Designing a minibinder against elongation factor P

Target, bacterial elongation factor P: MKSLVTGNVLDKTFRSGDKVEVPEVEEKQMQFLYKEGVNYHFMDEATYDQIFIEESSLGDTKNYLKESMVITVLFYKGRTIGVDIQNFVNLTITQTEPGIKGDTAQNATKPAVLETGYTVQVPLFVEQGDVIKVDTRTGQYIERVQK

Starting binder: SVNFKTKAEMRRFLRRMLRKLKKNRRARHFAEFILRQIAKGTSKRKLNKYINALIRQVERAEAAQ

Modelled complex:
């Protein structure tokens, strides 16, 4: 054996023998397309194959999914076993009441409904149509995104 | 496969598809998603990839009938 570098790759193959490989957990980058009922439809960024994930399997992740968002989906034996999303997401407020003028309570907040249907507590100065940053780990308002 | 040169051509194709896809709800939803991407300014290259994926989805559904 005169060169170990070129031989090492082949030796590993021969030493493995004829084993049946059990598929491991796969990670895929999946783009969210749309929701239909309780089904959230995604498309593989590489293959363009589509799957759906039921709302119950997404859990709280459903609160942060806006159209076109790419997330990591974990698969085991062809089944979805988990999802991983970015820590922060910018979401548009679709409904909130105007803040009460003269409210002096420190840390006063009000509910705001986001484009995803998620309701979050926001400061009184935040208005309908504003874009806000939300922490996907806590579900909480972080800041208003500047125009 | 197709390669549309303008967004107007893409819209015309997608609207024609929607008129024909009355029973294929998944293909209709995907076609509508693509129309929204056109409005948002997604690149023509990526839009053509979406449209070709739609075409394959419809062809697979028709072959299964």
């Amino acid at each position: 054996m005169k060169s170990l570098v070129t031989g090492n790759v082949l030796d590993k193959t021969f030493r493995s023998g004829d084993k049946v490989e059990v598929p491991e957990v796969e990670e895929k980058q999946m783009q969210f397309l749309y929701k239909e009922g309780v089904n959230y439809h995604f498309m593989d960024e590489a293959t363009y194959d589509q799957i759906f994930i039921e709302e119950s399997s997404l859990g709280d992740t459903k609160n942060y999914l806006k159209e076109s968002m790419v997330i990591t989906v974990l698969f085991y034996k062809g089944r979805t076993i988990g999802v991983d999303i970015q820590n922060f997401v910018n979401l548009t407020i679709t409904q909130t009441e105007p803040g009460i003028k003269g409210d002096t309570a420190q840390n006063a907040t009000k509910p705001a409904v986001l484009e995803t249907g998620y309701t979050v507590q926001v400061p009184l100065f935040v208005e309908q149509g504003d874009v806000i940053k939300v922490d996907t780990r806590t579900g909480q308002y972080i800041e208003r995104v500047q125009k | 496969s197709v390669n549309f040169k303008t967004k107007a051509e893409m819209r015309r194709f997608l609207r024609r598809m929607l008129r024909k896809l009355k029973k294929n709800r998944r293909a209709r939803h995907f076609a509508e998603f693509i129309l929204r991407q056109i409005a948002k300014g997604t690149s023509k290259r990526k839009l053509n990839k979406y449209i070709n994926a739609l075409i394959r989805q419809v062809e697979r559904a028709e072959a299964a009938q």

All structures and binding changes here are computational predictions, not laboratory measurements.

1. The mutant is R26E+H29K+Y50M. In binder helix 2, Arg26 lies against target His41, and His29 against target Tyr34 and Glu36. In helix 3, Tyr50 hydrogen-bonds to target Gln31 and rests on Met43 and Tyr48. Might these swaps make a weaker binder?

Result: Not weaker; predicted to be stronger, in fact, and this mutant becomes the incumbent. Binder Met50 keeps the nonpolar contacts, while Lys46 takes over the bond to target Gln31. Binder Lys29 stays on target Tyr34, and Glu26 on His41, despite the like charge of target Glu36 nearby. Flexible methionine may fit its patch better, but no swap is tested alone.

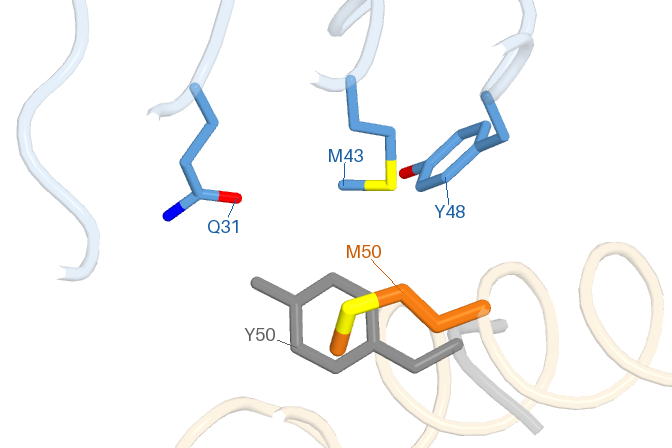
Y50M beside target Gln31, Met43 and Tyr48, with the old side chain gray, the new one orange and target residues blue. Only one of the repeated predictions is pictured each time, with dashes for its possible hydrogen bonds; a bond that most other predictions lack is treated as absent in the text.

2. Binder Thr42, in a loop, has no steady contact. In helix 3, Lys49 leans on target Tyr48, and Arg56 grazes Thr47 and Tyr48. If we make T42K+K49R+R56K, do we lose affinity?

Result: Yes, predicted affinity falls, and the incumbent stays. Binder Arg49 adds a hydrogen bond to the backbone of target Ala46, but Lys42 only brushes target Gln31 and Lys56 finds no partner. Binder Lys46 loses its hold on target Gln31, Glu45 and Tyr48, which may outweigh the new bond.

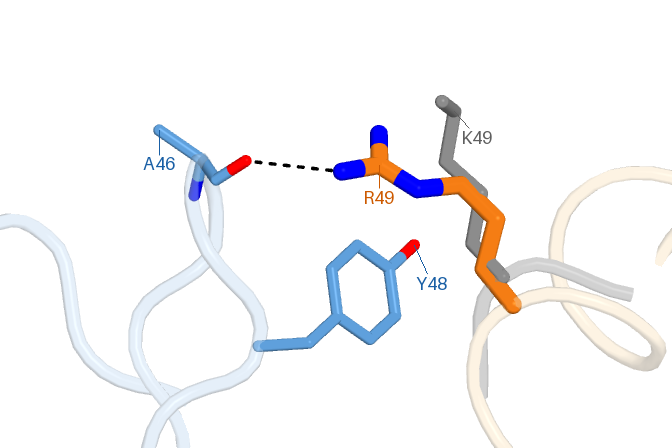
K49R beside target Ala46 and Tyr48.

3. In binder helix 3, Lys46 engages target Gln31, Glu45 and Tyr48, Lys49 also touches Tyr48, and Ala64 makes no lasting contact. Is K46Y+K49R+A64Q enhancing, neutral or detrimental?

Result: Strongly detrimental in the prediction, so the incumbent remains. The mutant cannot be placed reliably on the target, leaving no contacts to explain why.

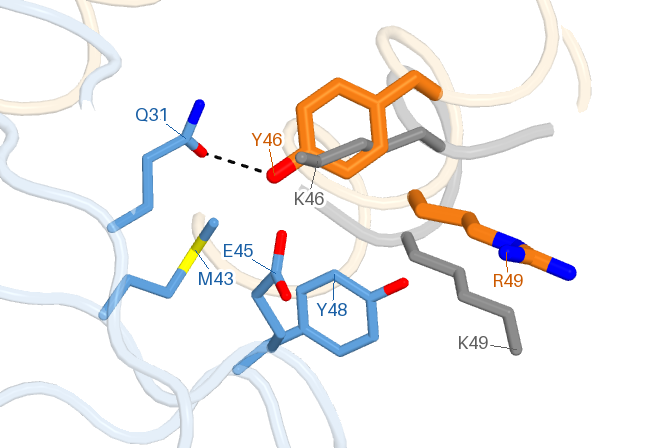
K46Y and K49R beside target Gln31, Met43, Glu45 and Tyr48.

4. Binder Thr42 is still unengaged, Lys46 has its salt bridge to target Glu45 and contacts with Gln31 and Tyr48, and binder Arg56 skims target Thr47 and Tyr48. Is T42K+K46Y+R56K a gain-of-affinity change?

Result: Yes, predicted affinity improves, and this is the new incumbent. Binder Tyr46 both hydrogen-bonds to and lies against target Gln31. Binder Lys42 bonds to target Ser68 in place of Gln37, Lys56 settles on target Tyr48, and Lys49 takes over the bridge to target Glu45. All these swaps appeared in losing mutants, so their value seems to depend on their company.

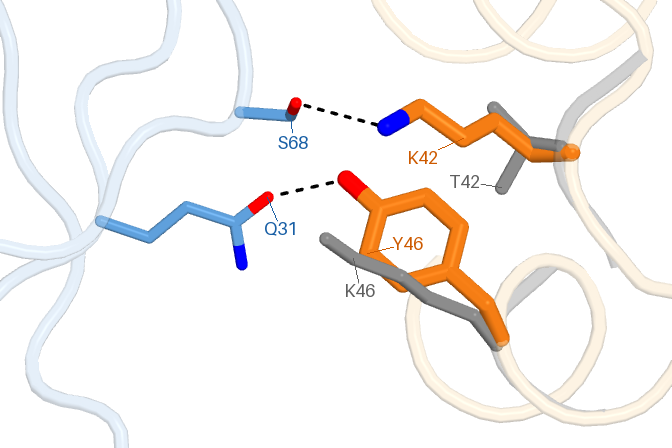
K46Y and T42K beside target Gln31 and Ser68, with the old binder laid onto the new pose.

5. Lys7 and Arg19, in binder helix 1, have no steady target contact, while Tyr46 holds target Gln31. Which way does affinity move with K7P+R19K+Y46R?

Result: Downward, by prediction, and the incumbent is kept. Binder Arg46 reaches target Gln31, Tyr48 and Glu45, but binder Lys49 loses Glu45, and Lys42 and Phe33 lose target Ser68. Arginine may merely displace a neighbor's salt bridge, and proline could disturb helix 1.

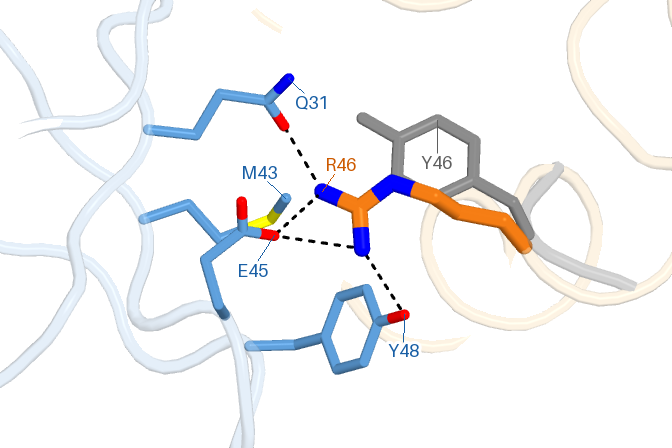
Y46R beside target Gln31, Met43, Glu45 and Tyr48, with the old binder laid onto the new pose.

6. Binder Lys7 and Arg45 lack steady partners. In helix 3, Lys49 pairs with target Glu45, and Gln57 hydrogen-bonds to target Gln50. Would K7V+R45K+K49R+Q57N weaken binding?

Result: No, the model expects it to strengthen, and the mutant takes over as incumbent. Binder Arg49 keeps the salt bridge, Asn57 bonds to the backbone of target Tyr48, and Val7 and Lys45 remain unengaged. The shorter amide may suit a backbone partner, though the credit cannot be divided. Arg49 featured in earlier losses, so its setting probably matters too.

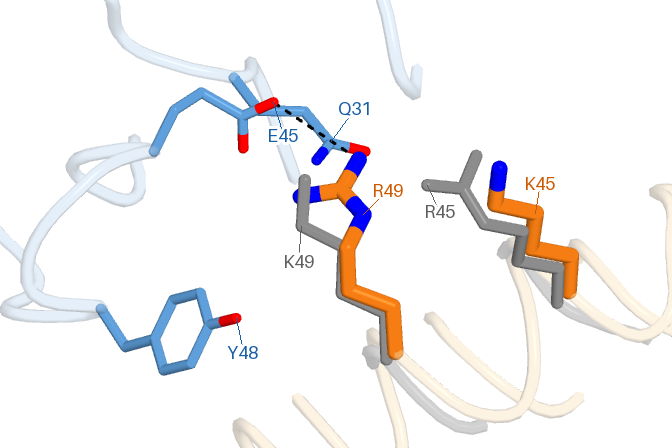
K49R and R45K beside target Gln31, Glu45 and Tyr48.

7. Binder Glu26 now rests on target Gln50, and Lys29 on target Tyr34. Binder Lys56 and Asn57 hold the side chain and backbone of target Tyr48, respectively. Does E26D+K29E+K56M+N57S cost affinity?

Result: Yes, predicted affinity falls steeply, and the incumbent stands. No dependable pose emerges. Binder Glu29 could be repelled by target Glu36, and serine may be too short to reach the backbone.

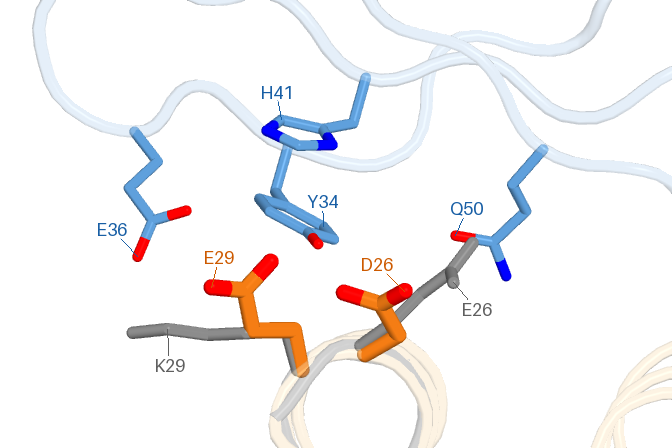
E26D and K29E beside target Tyr34, Glu36, His41 and Gln50, with the mutant laid onto the incumbent's pose.

8. Arg36, in binder helix 2, forms a salt bridge with target Glu67. Binder Glu26 touches target Gln50, and Lys56 and Asn57 touch target Tyr48. How would you classify E26D+R36E+K56M+N57D: enhancing, neutral or detrimental?

Result: Severely detrimental, as modelled, and the swaps are dropped. The binding geometry is uncertain, but removing positive charges and adding negative ones plausibly works against a surface bearing target Glu67 and Asp49.

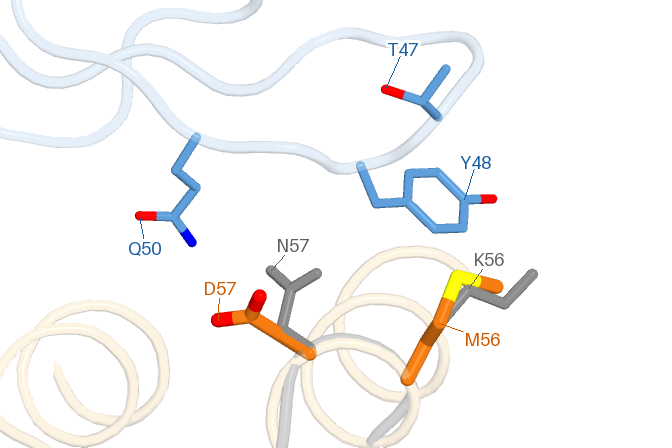
N57D and K56M beside target Thr47, Tyr48 and Gln50, with the mutant laid onto the incumbent's pose.

9. Binder Ser1 and Asn48 make no steady contact, Glu26 lies on target Gln50, and Asn57 bonds to the backbone of target Tyr48. Does S1G+E26R+N48Q+N57Q gain affinity?

Result: No, it greatly reduces predicted affinity, leaving the incumbent in place. Binder Arg26 only grazes target Tyr34 and Gln50, Gln57 returns to target Gln50, and Arg60 loses its bond to the backbone of target Thr47. Those lost backbone bonds may be what secures this end of helix 3.

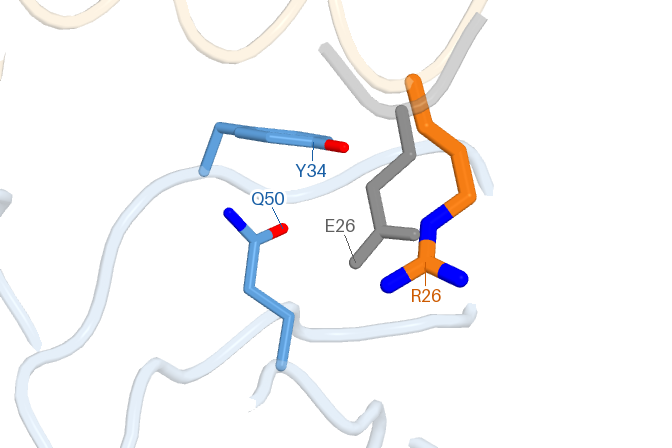
E26R beside target Tyr34 and Gln50.

10. Binder Lys40, in helix 2, pairs with target Glu67. In helix 3, Ala53 nestles against target Met43 and Tyr48, and Arg60 holds target Asp49 and the Thr47 backbone. In which direction does K40Q+A53M+R60K move affinity?

Result: Far downward in the computation, so nothing is carried forward. No trustworthy complex results. Methionine may crowd a space that fits alanine, and glutamine cannot form a salt bridge.

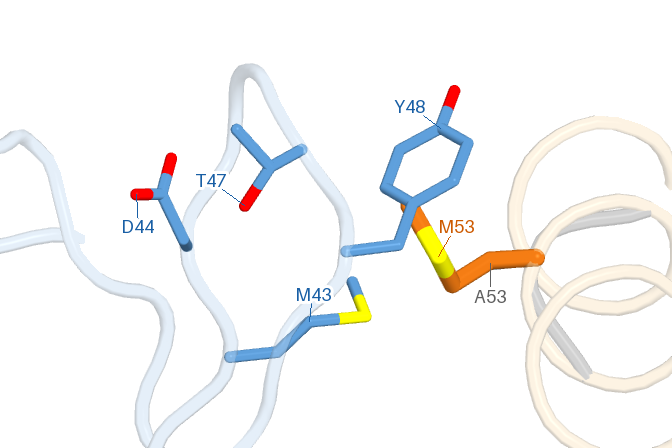
A53M beside target Met43, Asp44, Thr47 and Tyr48, with the mutant laid onto the incumbent's pose.

11. Phe30, in binder helix 2, covers target Leu33 and Met43. Binder Glu26 meets target Gln50, and Arg60 meets target Thr47 and Asp49. Could E26K+F30P+R60Y make a weaker binder?

Result: Yes, a much weaker one by prediction, and the incumbent holds. The model finds no convincing placement. Proline removes a ring from a hydrophobic patch and probably kinks the helix, while tyrosine lacks the charge to pair with target Asp49.

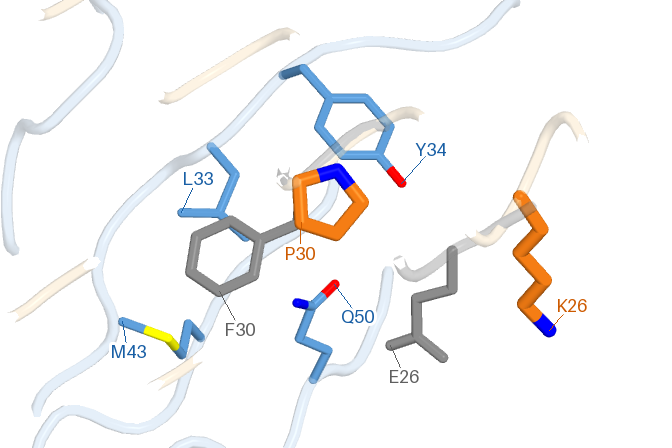
F30P and E26K beside target Leu33, Tyr34, Met43 and Gln50, with the mutant laid onto the incumbent's pose.

12. Along binder helix 2, Arg25 pairs with target Glu36, Lys29 lies on target Tyr34, and Lys40 pairs with target Glu67. If we make R25Y+K29A+K40T, is affinity lost?

Result: Yes, predicted affinity drops sharply, and the incumbent stays. The pose is unresolved, but every swap removes a positive charge, which likely costs attraction to these glutamates.

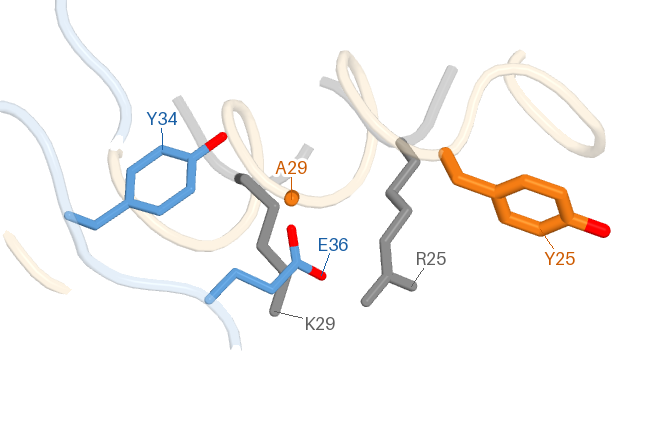
K29A and R25Y beside target Tyr34 and Glu36.

13. Binder Lys29 touches target Tyr34, Tyr46 holds target Gln31, Met50 sits on target Met43, and Lys56 on target Tyr48. Is the effect of K29H+Y46R+M50K+K56R enhancing, neutral or detrimental?

Result: Heavily detrimental, the model predicts, and the mutant is set aside. It has no reliable docked position. Binder His29, Arg46 and Arg56 have each appeared in designs that did dock, which casts some suspicion on Lys50, a charge at a nonpolar contact.

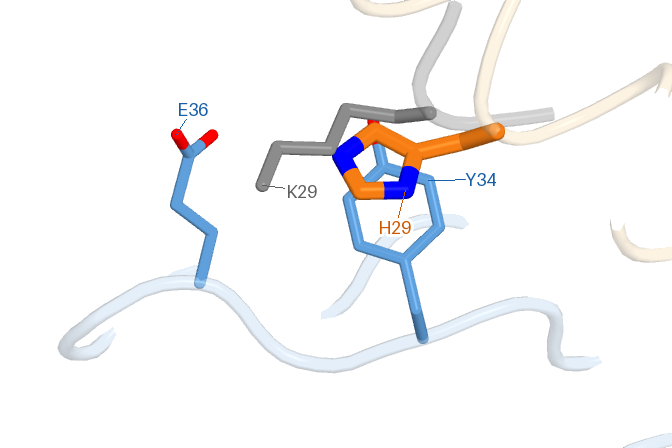
K29H beside target Tyr34 and Glu36.

14. Phe33, in binder helix 2, spans target Leu33, Glu67 and Ser68. Binder Arg36 and Arg49 pair with target Glu67 and Glu45, respectively, and Met50 touches target Met43. Is F33Q+R36Y+R49V+M50P a gain in affinity?

Result: No, computed affinity is much reduced, and the incumbent remains. With no credible pose, the cause is open: the swaps remove an aromatic ring and salt-bridging charges, and put proline inside helix 3.

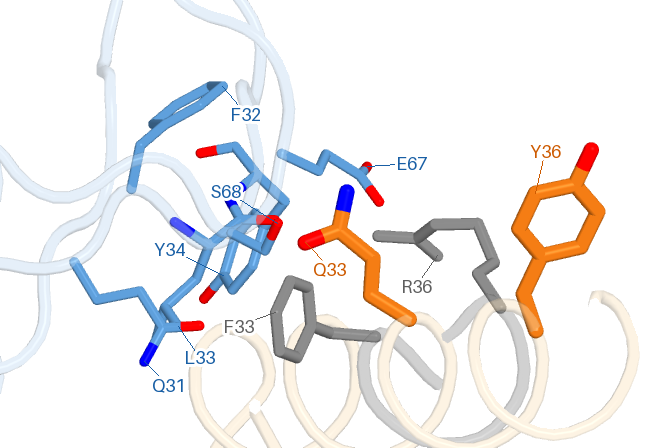
F33Q and R36Y beside target Gln31, Phe32, Leu33, Tyr34, Glu67 and Ser68, with the mutant laid onto the incumbent's pose.

15. Binder Glu26 contacts target Gln50, Phe33 covers target Leu33, Glu67 and Ser68, and Arg60 grips target Thr47 and Asp49. Where does E26L+F33R+R60L take affinity?

Result: Steeply downward in the prediction, so the incumbent is unchanged. The complex is too uncertain to read. Arginine probably covers target Leu33 poorly, and leucine cannot replace the polar bonds of binder Arg60.

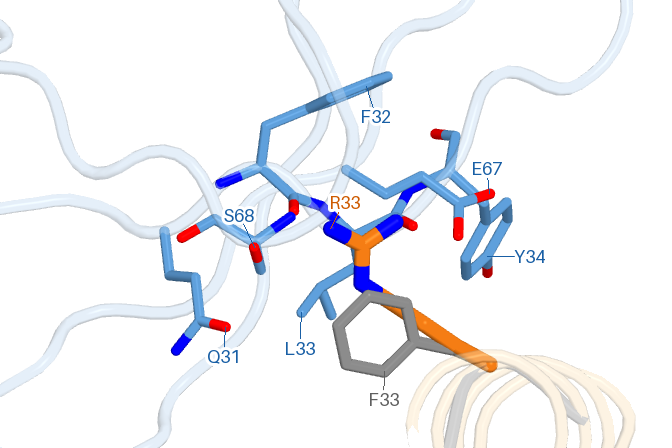
F33R beside target Gln31, Phe32, Leu33, Tyr34, Glu67 and Ser68, with the mutant laid onto the incumbent's pose.

16. Binder Arg25 pairs with target Glu36, Glu26 touches target Gln50, Met50 rests on target Met43, and Arg60 binds target Asp49 and the Thr47 backbone. Might R25K+E26R+M50L+R60K weaken the binder?

Result: Yes, it is predicted to be far weaker, and the incumbent is retained. Binder Lys25 and Lys60 preserve the salt bridges, Arg26 still meets target Gln50, and Lys56 takes over the bond to target Thr47. Binder Leu50, though, only skims target Gln31 and Met43. Branched leucine may lack methionine's reach, but the contacts hardly explain so large a drop.

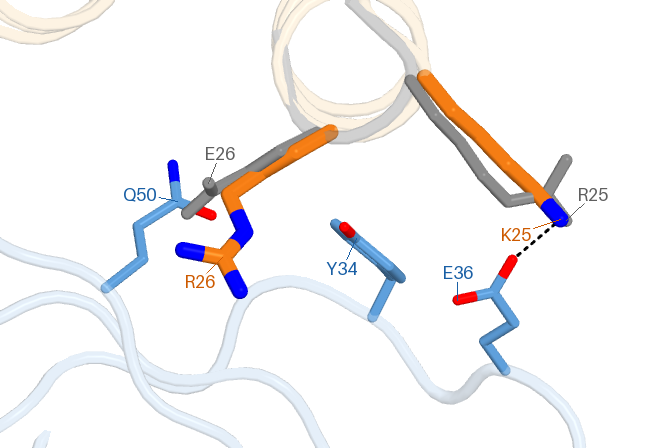
E26R and R25K beside target Tyr34, Glu36 and Gln50.

17. In binder helix 2, Arg25 pairs with target Glu36, Glu26 meets target Gln50, Phe33 covers target Leu33, Glu67 and Ser68, and Gln37 hydrogen-bonds to target Glu67. With R25F+E26V+F33G+Q37Y, do we lose affinity?

Result: Yes, a great deal of predicted affinity, and the incumbent stays. No firm binding mode appears. Glycine likely leaves a gap and loosens the helix, while phenylalanine forfeits a salt bridge.

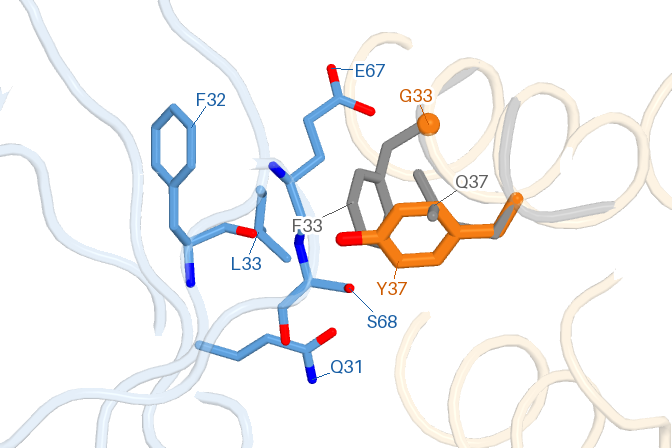
Q37Y and F33G beside target Gln31, Phe32, Leu33, Glu67 and Ser68, with the mutant laid onto the incumbent's pose.

The best design is mutant 6, which also carries the swaps of mutants 1 and 4. Its interface is modelled with confidence, and it is predicted to bind far better than the starting binder.

Its sequence: SVNFKTVAEMRRFLRRMLRKLKKNREARKFAEFILRQIAKGKSKKYLNRMINALIKNVERAEAAQ

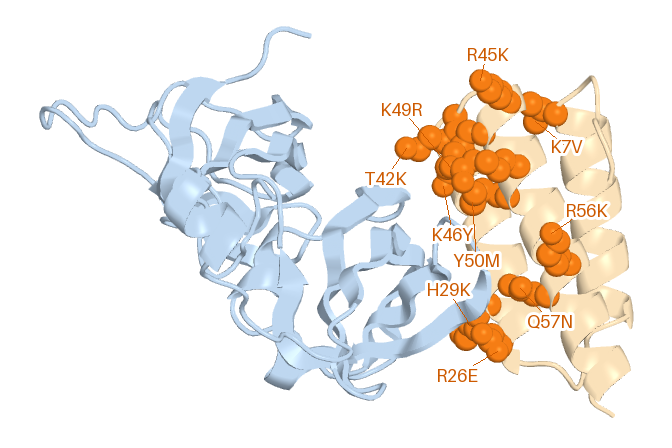
The whole final complex, with the target pale blue, the binder pale orange and side chains that differ from the start as orange spheres.

What does this target want? Since the swaps always come in groups, each preference is an inference. The predictions favor a nonpolar center formed by binder helices 2 and 3: aromatic Phe30 and Phe33 over target Leu33, flexible Met50 on target Met43, and small Ala53 against target Met43 and Tyr48.

Around it, they favor positive charges facing the target's acids: binder Arg25 for Glu36, Arg36 and Lys40 for Glu67, Arg49 for Glu45, and Arg60 for Asp49. The lysine chains at binder positions 29 and 56 lie on target Tyr34 and Tyr48. Hydrogen bonds complete the rim, from binder Tyr46 to target Gln31, Gln37 to target Glu67, Lys42 to target Ser68, and Asn57 and Arg60 to the target backbone. Binder Glu26, on target Gln50, is an exception to the taste for positive charge: every mutant replacing it fares much worse, for reasons the contacts leave unclear.

The predictions disfavor removing or reversing the salt-bridging charges, giving up the central phenylalanines, adding bulk at binder position 53 or charge at position 50, and putting proline or glycine into the interface helices.